Biochemist: The target is the small subunit of propanediol dehydratase reactivation factor, and the binder is a nanobody.

Target sequence: MSLTEMTRPAILLLADTAAKQSGWRQLLLGMEEEGIPFVINDMDQQAMPLADRAHLAASVSPLSVGIAVGTEDIAVHDPHLPAHQPLFVLTRYPSRPAEEIRRLGCNAARLVKGLPFK

Starting nanobody: DVQLVESGGGLVQPGGSLRLSCAYSGSINSNARMDWYRQAPGKERELVAGIVRNRLIGADSTNYADSVKGRFTISRDSAKNTVYLQMNSLKPEDTAVYYCNAFVLRRGSLYQYWGQGTQVTVSS

Backbone model:
């Protein structure tokens, strides 16, 4: 318990509870492949648009990268951008190839590392 | 463990101004996201304005609903543990209960806290 209370900087991912993780699991594998830690929190704030949720995640995260996962879309954000203009959006991700979802996770991690995007 | 208390609501004529305050207590770090929401009778709660510390530039980032942009201003006074919503050029459609909200990240968990709300009524 006490070691789990020590938090390292991580990408914050806010997920709609209706978004089945099997549909976005590849996003997590992308961040793991690039070696950047993440934490997942459920968030069902429908009054806040997805892009704004991603911006919130970016702004409060120590790594300054945030992700919001809805039932149909994923947004990746940076606190320097306006809340309604996310850096990346993957629309209709449940119907997309796993590679696209994984690459988005890689690129969120690469945003942290300052590396070129894939 | 976080408490939010709104004040400053009331009855005002169209074109008037009000300043809402949200005093917060408990452990809120400077990076918490603070919002004002409102809910008119028979309508869903809507986000009005938000403020969060942008630690990369050392300044607050603010955002506003289109319906209030240019008329409302959110601000923070961290020394007083208070967030403000300055509401100018009020219209009857601004009539609602206004709620303060905070998002606080603690040890990897995002917590959400709500105030009890304060009524704003814009009427002749």
């Amino acid at each position: 318990m006490s070691l789990t209370e020590m938090t390292r900087p991580a990408i914050l991912l806010l997920a709609d509870t209706a978004a089945k993780q099997s549909g976005w699991r590849q996003l997590l594998l992308g961040m793991e492949e690039e070696g950047i830690p993440f934490v997942i929190n459920d968030m069902d704030q429908q009054a806040m648009p997805l892009a704004d949720r991603a911006h919130l995640a970016a702004s409060v995260s120590p790594l300054s990268v945030g992700i919001a996962v809805g039932t149909e879309d994923i947004a990746v954000h940076d606190p320097h951008l306006p809340a309604h203009q996310p850096l990346f959006v993957l629309t209709r991700y449940p119907s997309r190839p796993a590679e696209e979802i994984r690459r988005l996770g890689c690129n969120a991690a690469r945003l942290v590392k300052g590396l070129p995007f894939k | 463990d976080v408490q939010l208390v709104e004040s400053g609501g009331g009855l005002v004529q169209p074109g008037g101004s009000l300043r809402l305050s949200c005093a917060y207590s408990g452990s809120i770090n400077s990076n918490a996201r603070m919002d004002w929401y409102r809910q008119a009778p028979g309508k869903e709660r809507e986000l009005v304005a938000g403020i969060v510390r942008n630690r990369l530039i050392g300044a607050d980032s603010t955002n506003y609903a289109d319906s209030v942009k240019g008329r409302f201003t959110i601000s923070r006074d961290s020394a007083k543990n208070t967030v403000y919503l300055q509401m100018n050029s009020l219209k009857p459609e601004d009539t609602a209960v206004y709620y303060c909200n905070a998002f606080v990240l603690r040890r990897g968990s995002l917590y959400q806290y709500w105030g009890q709300g304060t009524q704003v009524t814009v009427s002749s």

Where is the site?

Structural biologist: Numbering each chain sequentially, CDR3 lies along the target's strand residue N41, over a hydrophobic patch including L12, L14, M43, L56 and V60. CDR2 reaches the target's S59, S64, P79 and H80. The structures are computed, not measured, and so is every judgment of whether binding rises, falls or holds.

Biochemist: The first step is L56V/L110M. The binder's L56 rests on target S64, while L110 contacts target L14 and N41, hydrogen-bonding to N41 through its backbone.

Structural biologist: Predicted binding is much weaker. V56 moves to target P79 and H80. M110 keeps the backbone bond but trades L14 for the target's L56. Branched leucine may fit better, though the two swaps aren't separated.

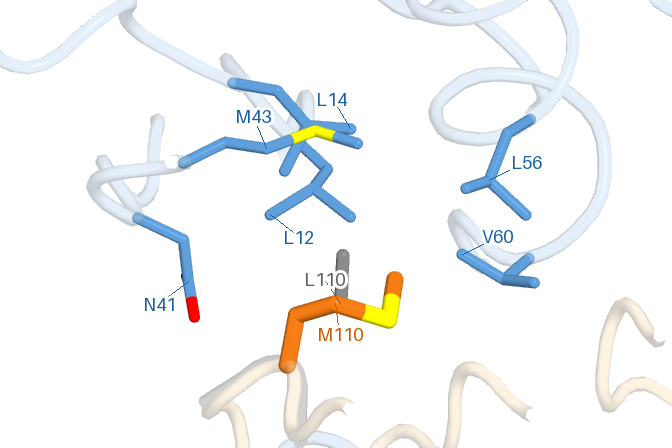
L110M near target L14, N41 and L56, with the old side chain gray, the new one orange and target residues blue. These views use one predicted model apiece and draw its polar contacts as dashes; the description keeps to bonds found in a majority of the models.

Biochemist: Back on the starting design, what about L105I/S109Q? In CDR3, L105 covers target L12 and V60, and S109 grazes target N41.

Structural biologist: The pair is predicted to diminish binding. Both positions keep their partners, but binder R33 loses its salt bridge to target D52, and binder L110 trades target L14 for M43. The cost may be indirect.

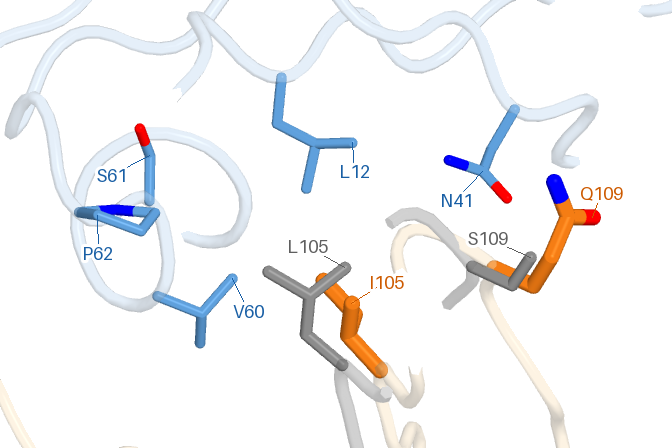
L105I/S109Q near target L12, N41 and V60.

Biochemist: And V52Y/G108N/L110G? Binder V52 sits against target S59, and G108, like L110, makes a backbone hydrogen bond to target N41.

Structural biologist: This is predicted to destabilize the complex severely, and no reliable pose emerges. Tyrosine may crowd the target's helix, and glycine removes a hydrophobic side chain, but neither can be singled out.

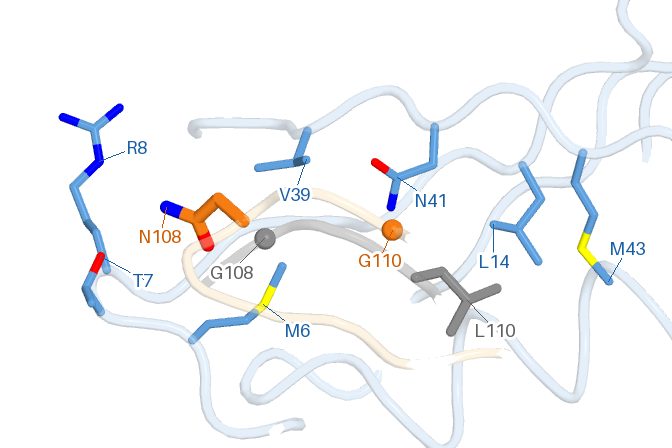
G108N/L110G near target L14, V39 and N41.

Biochemist: Next is S30N/G108D. S30, in CDR1, has no steady contact, and G108 offers only its backbone.

Structural biologist: That is predicted to boost binding, and it becomes the baseline. D108 keeps the bond to target N41, meets V39 and hydrogen-bonds to T7, including its backbone. Binder L105 loses target L12. Since N30 still has no steady partner, aspartate is the likelier contributor.

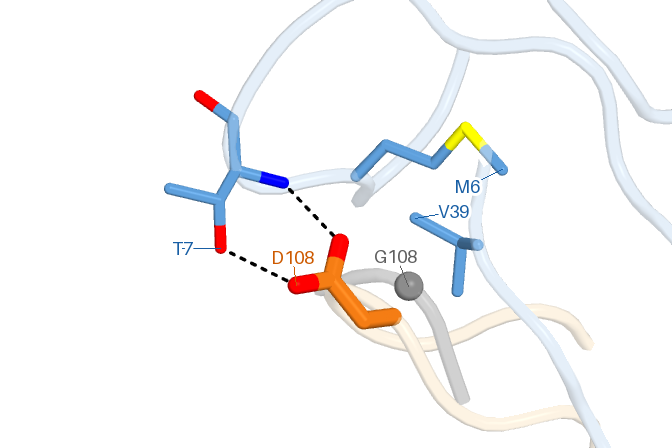
G108D near target M6, T7 and V39.

Biochemist: How does F103Y/R107D fare? In CDR3, F103 lies on target M43, M48 and L56, and R107 bonds backbone to backbone with target E5 and M6.

Structural biologist: Predicted binding is weaker. Y103 keeps the same partners, but D107 merely brushes target M6. The pose shifts, and binder D108 gains a salt bridge to target R8 while R33 loses its own. The lost backbone pairing, or an acid near target E5, may be responsible.

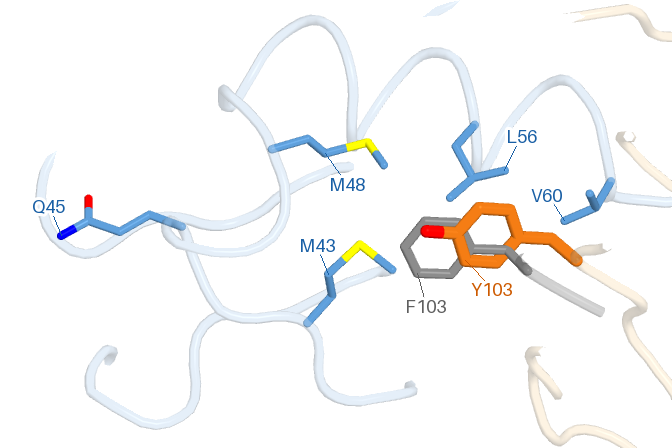
F103Y near target M43, M48 and L56.

Biochemist: F103Y returns in R55A/F103Y/S109K. Binder R55 only skims target S61, as S109 does target N41.

Structural biologist: These swaps are predicted to stabilize the complex, and all three join the baseline. A55 has no steady contact, Y103 keeps its hydrophobic partners and K109 stays peripheral, so the contacts don't explain the gain. Tyrosine seems tolerated, which points to R107D in the previous step.

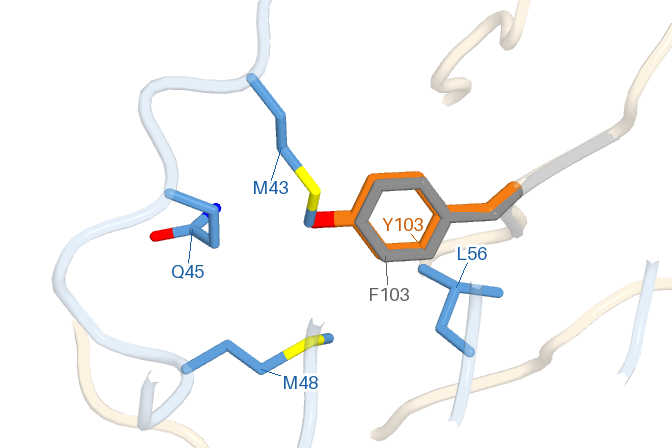
F103Y near target M43, Q45, M48 and L56.

Biochemist: What of R106P/R107H? Binder R106 lightly touches target T4 and E5, and R107 pairs with the E5 backbone.

Structural biologist: Predicted binding drops sharply. P106 meets target L3, and H107 meets M1 while keeping the pairing. But the pose shifts: framework Y37 leaves target Q45 and A47, and binder N54 loses its bond to the target's S59 backbone. Proline may constrain CDR3 unfavorably.

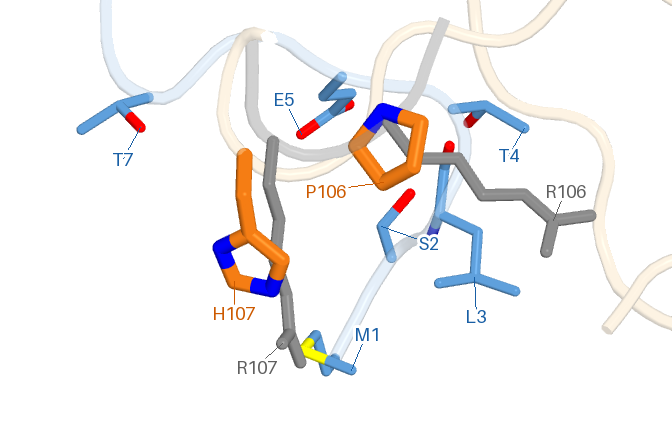
R106P/R107H near target M1, L3, T4 and E5.

Biochemist: Then R106T/D108Q, replacing that same arginine and the aspartate that holds target T7, V39 and N41.

Structural biologist: It is predicted to diminish binding greatly. T106 has no steady contact. Q108 keeps most partners but exchanges the target's T7 backbone for R8's, and binder Y37 again loses its contacts. Aspartate's length or charge may matter, as may R106.

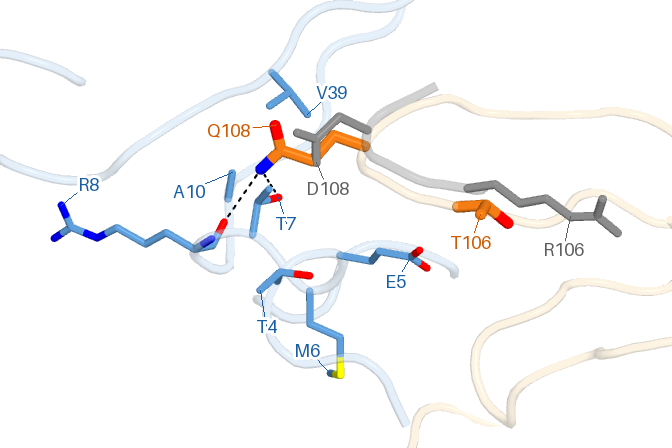
R106T/D108Q near target E5, T7, R8 and V39.

Biochemist: And L56V/K109Y? In this baseline, binder L56 just grazes target S64, and K109 target N41.

Structural biologist: Predicted binding is essentially unchanged, so the baseline stays. Both new side chains remain marginal, though binder Y103 gains a hydrogen bond to target Q45. Valine's tolerance here hints that L110M was the costly swap earlier, although the background differs.

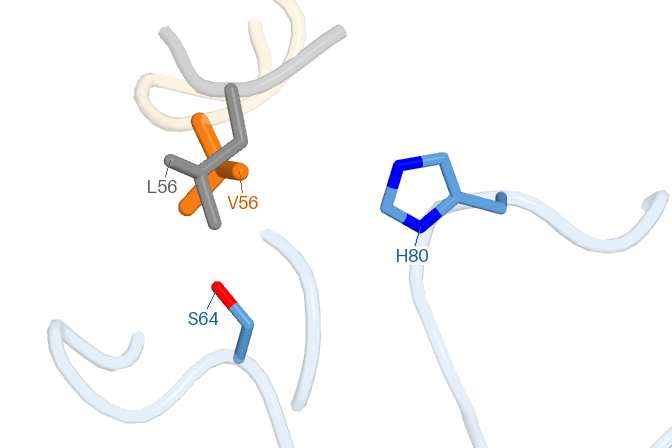
L56V near target S64 and H80.

Biochemist: Now V52L/Y103F/L105R. Binder V52 contacts target S59, Y103 the M43, M48 and L56 patch, and L105 the target's M6 and V60.

Structural biologist: The set is predicted to destabilize the complex greatly, leaving no trustworthy pose. Phenylalanine served in earlier designs, so suspicion falls on a charge in a hydrophobic spot at 105, or extra bulk at 52.

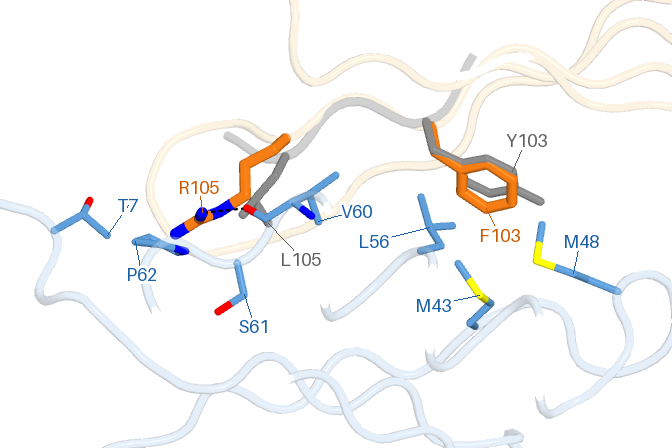
Y103F/L105R near target M43, M48, L56 and V60.

Biochemist: N54Q/D108E lengthens two side chains. Binder N54 touches target S59 and P79 and bonds to the S59 backbone, while D108 bonds to target T7.

Structural biologist: Predicted binding is far weaker. Q54 only skims target P79, H80 and L81. E108 keeps target V39 and N41 but loses T7. With the chemistry conserved, the extra methylenes probably misplace the polar groups.

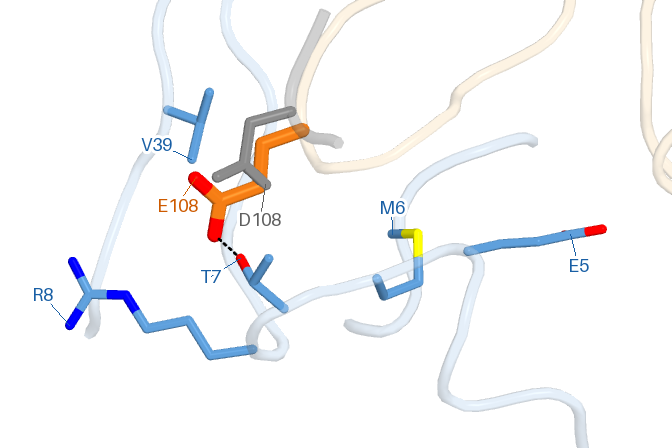
D108E near target T7, R8 and V39.

Biochemist: What about I28F/N54G? I28, in CDR1, has no steady contact, and N54 holds target S59 and P79.

Structural biologist: This is predicted to diminish binding heavily. Neither new residue has a steady partner, the pose shifts, and binder I57 and Y37 lose their contacts. Glycine may leave CDR2 less supported, though F28 could disturb the nanobody itself.

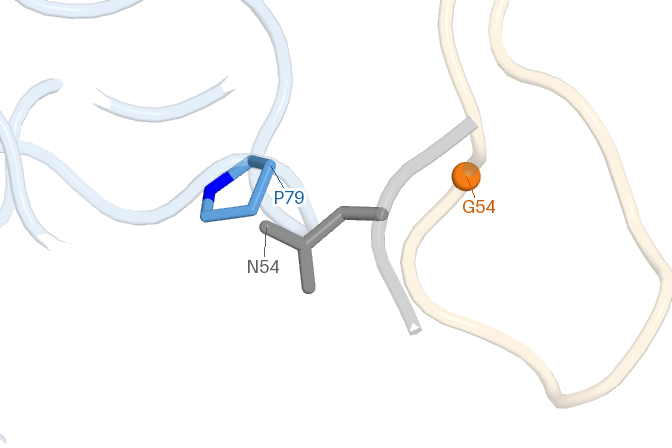
N54G near target P79, with the old binder laid onto the new pose.

Biochemist: And N54I/I57T/R107G? Besides N54, that replaces binder I57, against target P79 and H80, and R107, paired with target E5.

Structural biologist: Predicted binding holds about level, and the baseline stands. I54 keeps target P79, T57 brushes H80, and G107 preserves the E5 pairing, which needs no side chain. A new backbone bond between binder A55 and target S59 may replace the one N54 made.

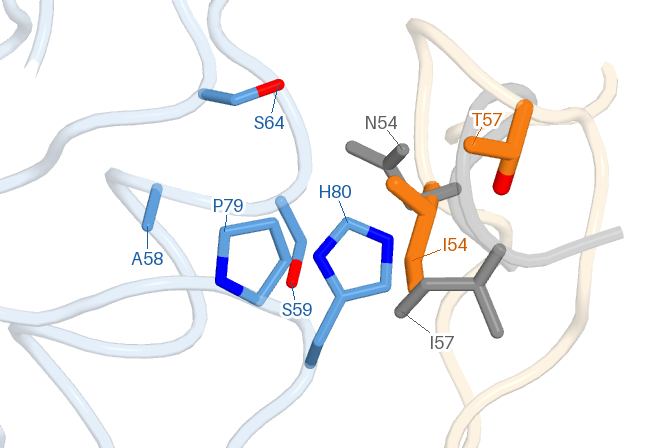
N54I/I57T near target S59, P79 and H80.

Biochemist: Next, R107N/K109T, at the binder residues that pair with target E5 and graze target N41.

Structural biologist: The complex is predicted to be strongly destabilized. T109 stays marginal, while N107 loses the pairing and only skims target T4 and M6. Binder Y37's contacts and N54's bond also go. As with aspartate, the backbone at 107 may be displaced.

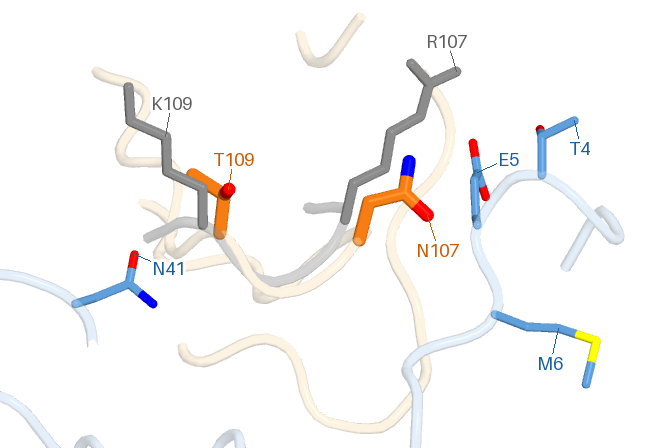
R107N/K109T near target T4, E5, M6 and N41.

Biochemist: What happens with V52A/L56R? Binder V52 rests on target S59, and binder L56 hardly reaches target S64.

Structural biologist: Predicted binding is stronger, making this the baseline. A52 keeps S59, while R56 lies against target S64 and L111 and forms a salt bridge with D78. The pose shifts: binder N54 bonds to target D78 instead of S59, R33 bonds to target H55, and Y37 loses its contacts. Arginine's reach and charge plausibly help, and alanine may make room.

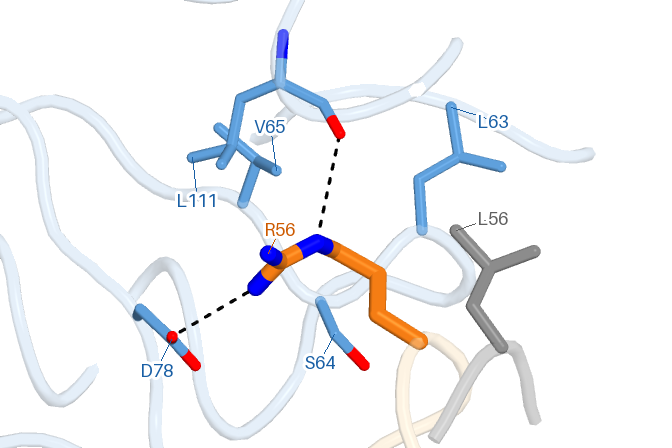
L56R near target S64, D78 and L111, with the old binder laid onto the new pose.

Biochemist: And A52S/N54I? Binder A52 touches target S59, and N54 now holds target D78 and P79.

Structural biologist: The swaps are predicted to diminish binding. S52 keeps S59, and I54 contacts target P79 and H80 but cannot hydrogen-bond to D78. Binder R56 also loses target L111. Isoleucine seemed tolerable before, so asparagine may matter more in this pose, though serine could contribute.

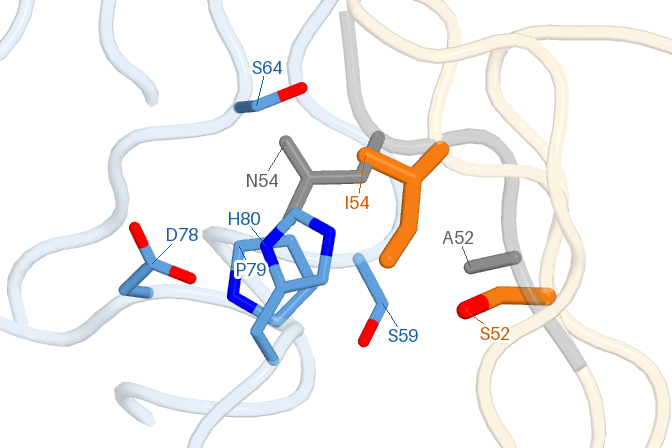
A52S/N54I near target S59, D78, P79 and H80.

Biochemist: Which design comes out best?

Structural biologist: The one carrying S30N/V52A/R55A/L56R/F103Y/G108D/S109K. Its predicted binding is far stronger than the start's, and its interface is modelled with confidence.

Final nanobody: DVQLVESGGGLVQPGGSLRLSCAYSGSINNNARMDWYRQAPGKERELVAGIARNARIGADSTNYADSVKGRFTISRDSAKNTVYLQMNSLKPEDTAVYYCNAYVLRRDKLYQYWGQGTQVTVSS

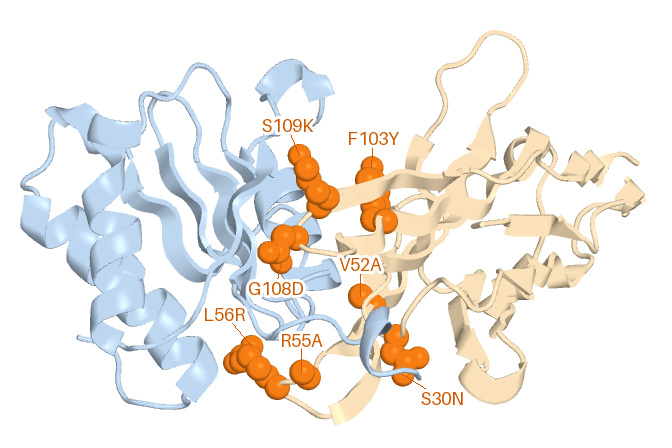
The final complex, with the target pale blue, the binder pale orange and side chains that differ from the start as orange spheres.

Biochemist: So what does this target want from a binder?

Structural biologist: In CDR3, the predictions favor an aromatic ring at 103 against target L56, and leucines at 105 and 110 over target L12, L14 and V60. They favor aspartate at 108, with the backbones of 108 and 110 bonded to target N41. In CDR2, they favor a small residue at 52, asparagine at 54 and arginine at 56, the last two engaging target D78, with I57 against target H80. CDR1's R33 holds the target's helix at H55.

They disfavor bulk at 52, charge at 105, longer side chains at 54 and 108, and replacing R106 or L110. Aspartate and asparagine at 107 also look risky. Every swap came with others, so these preferences remain inferences.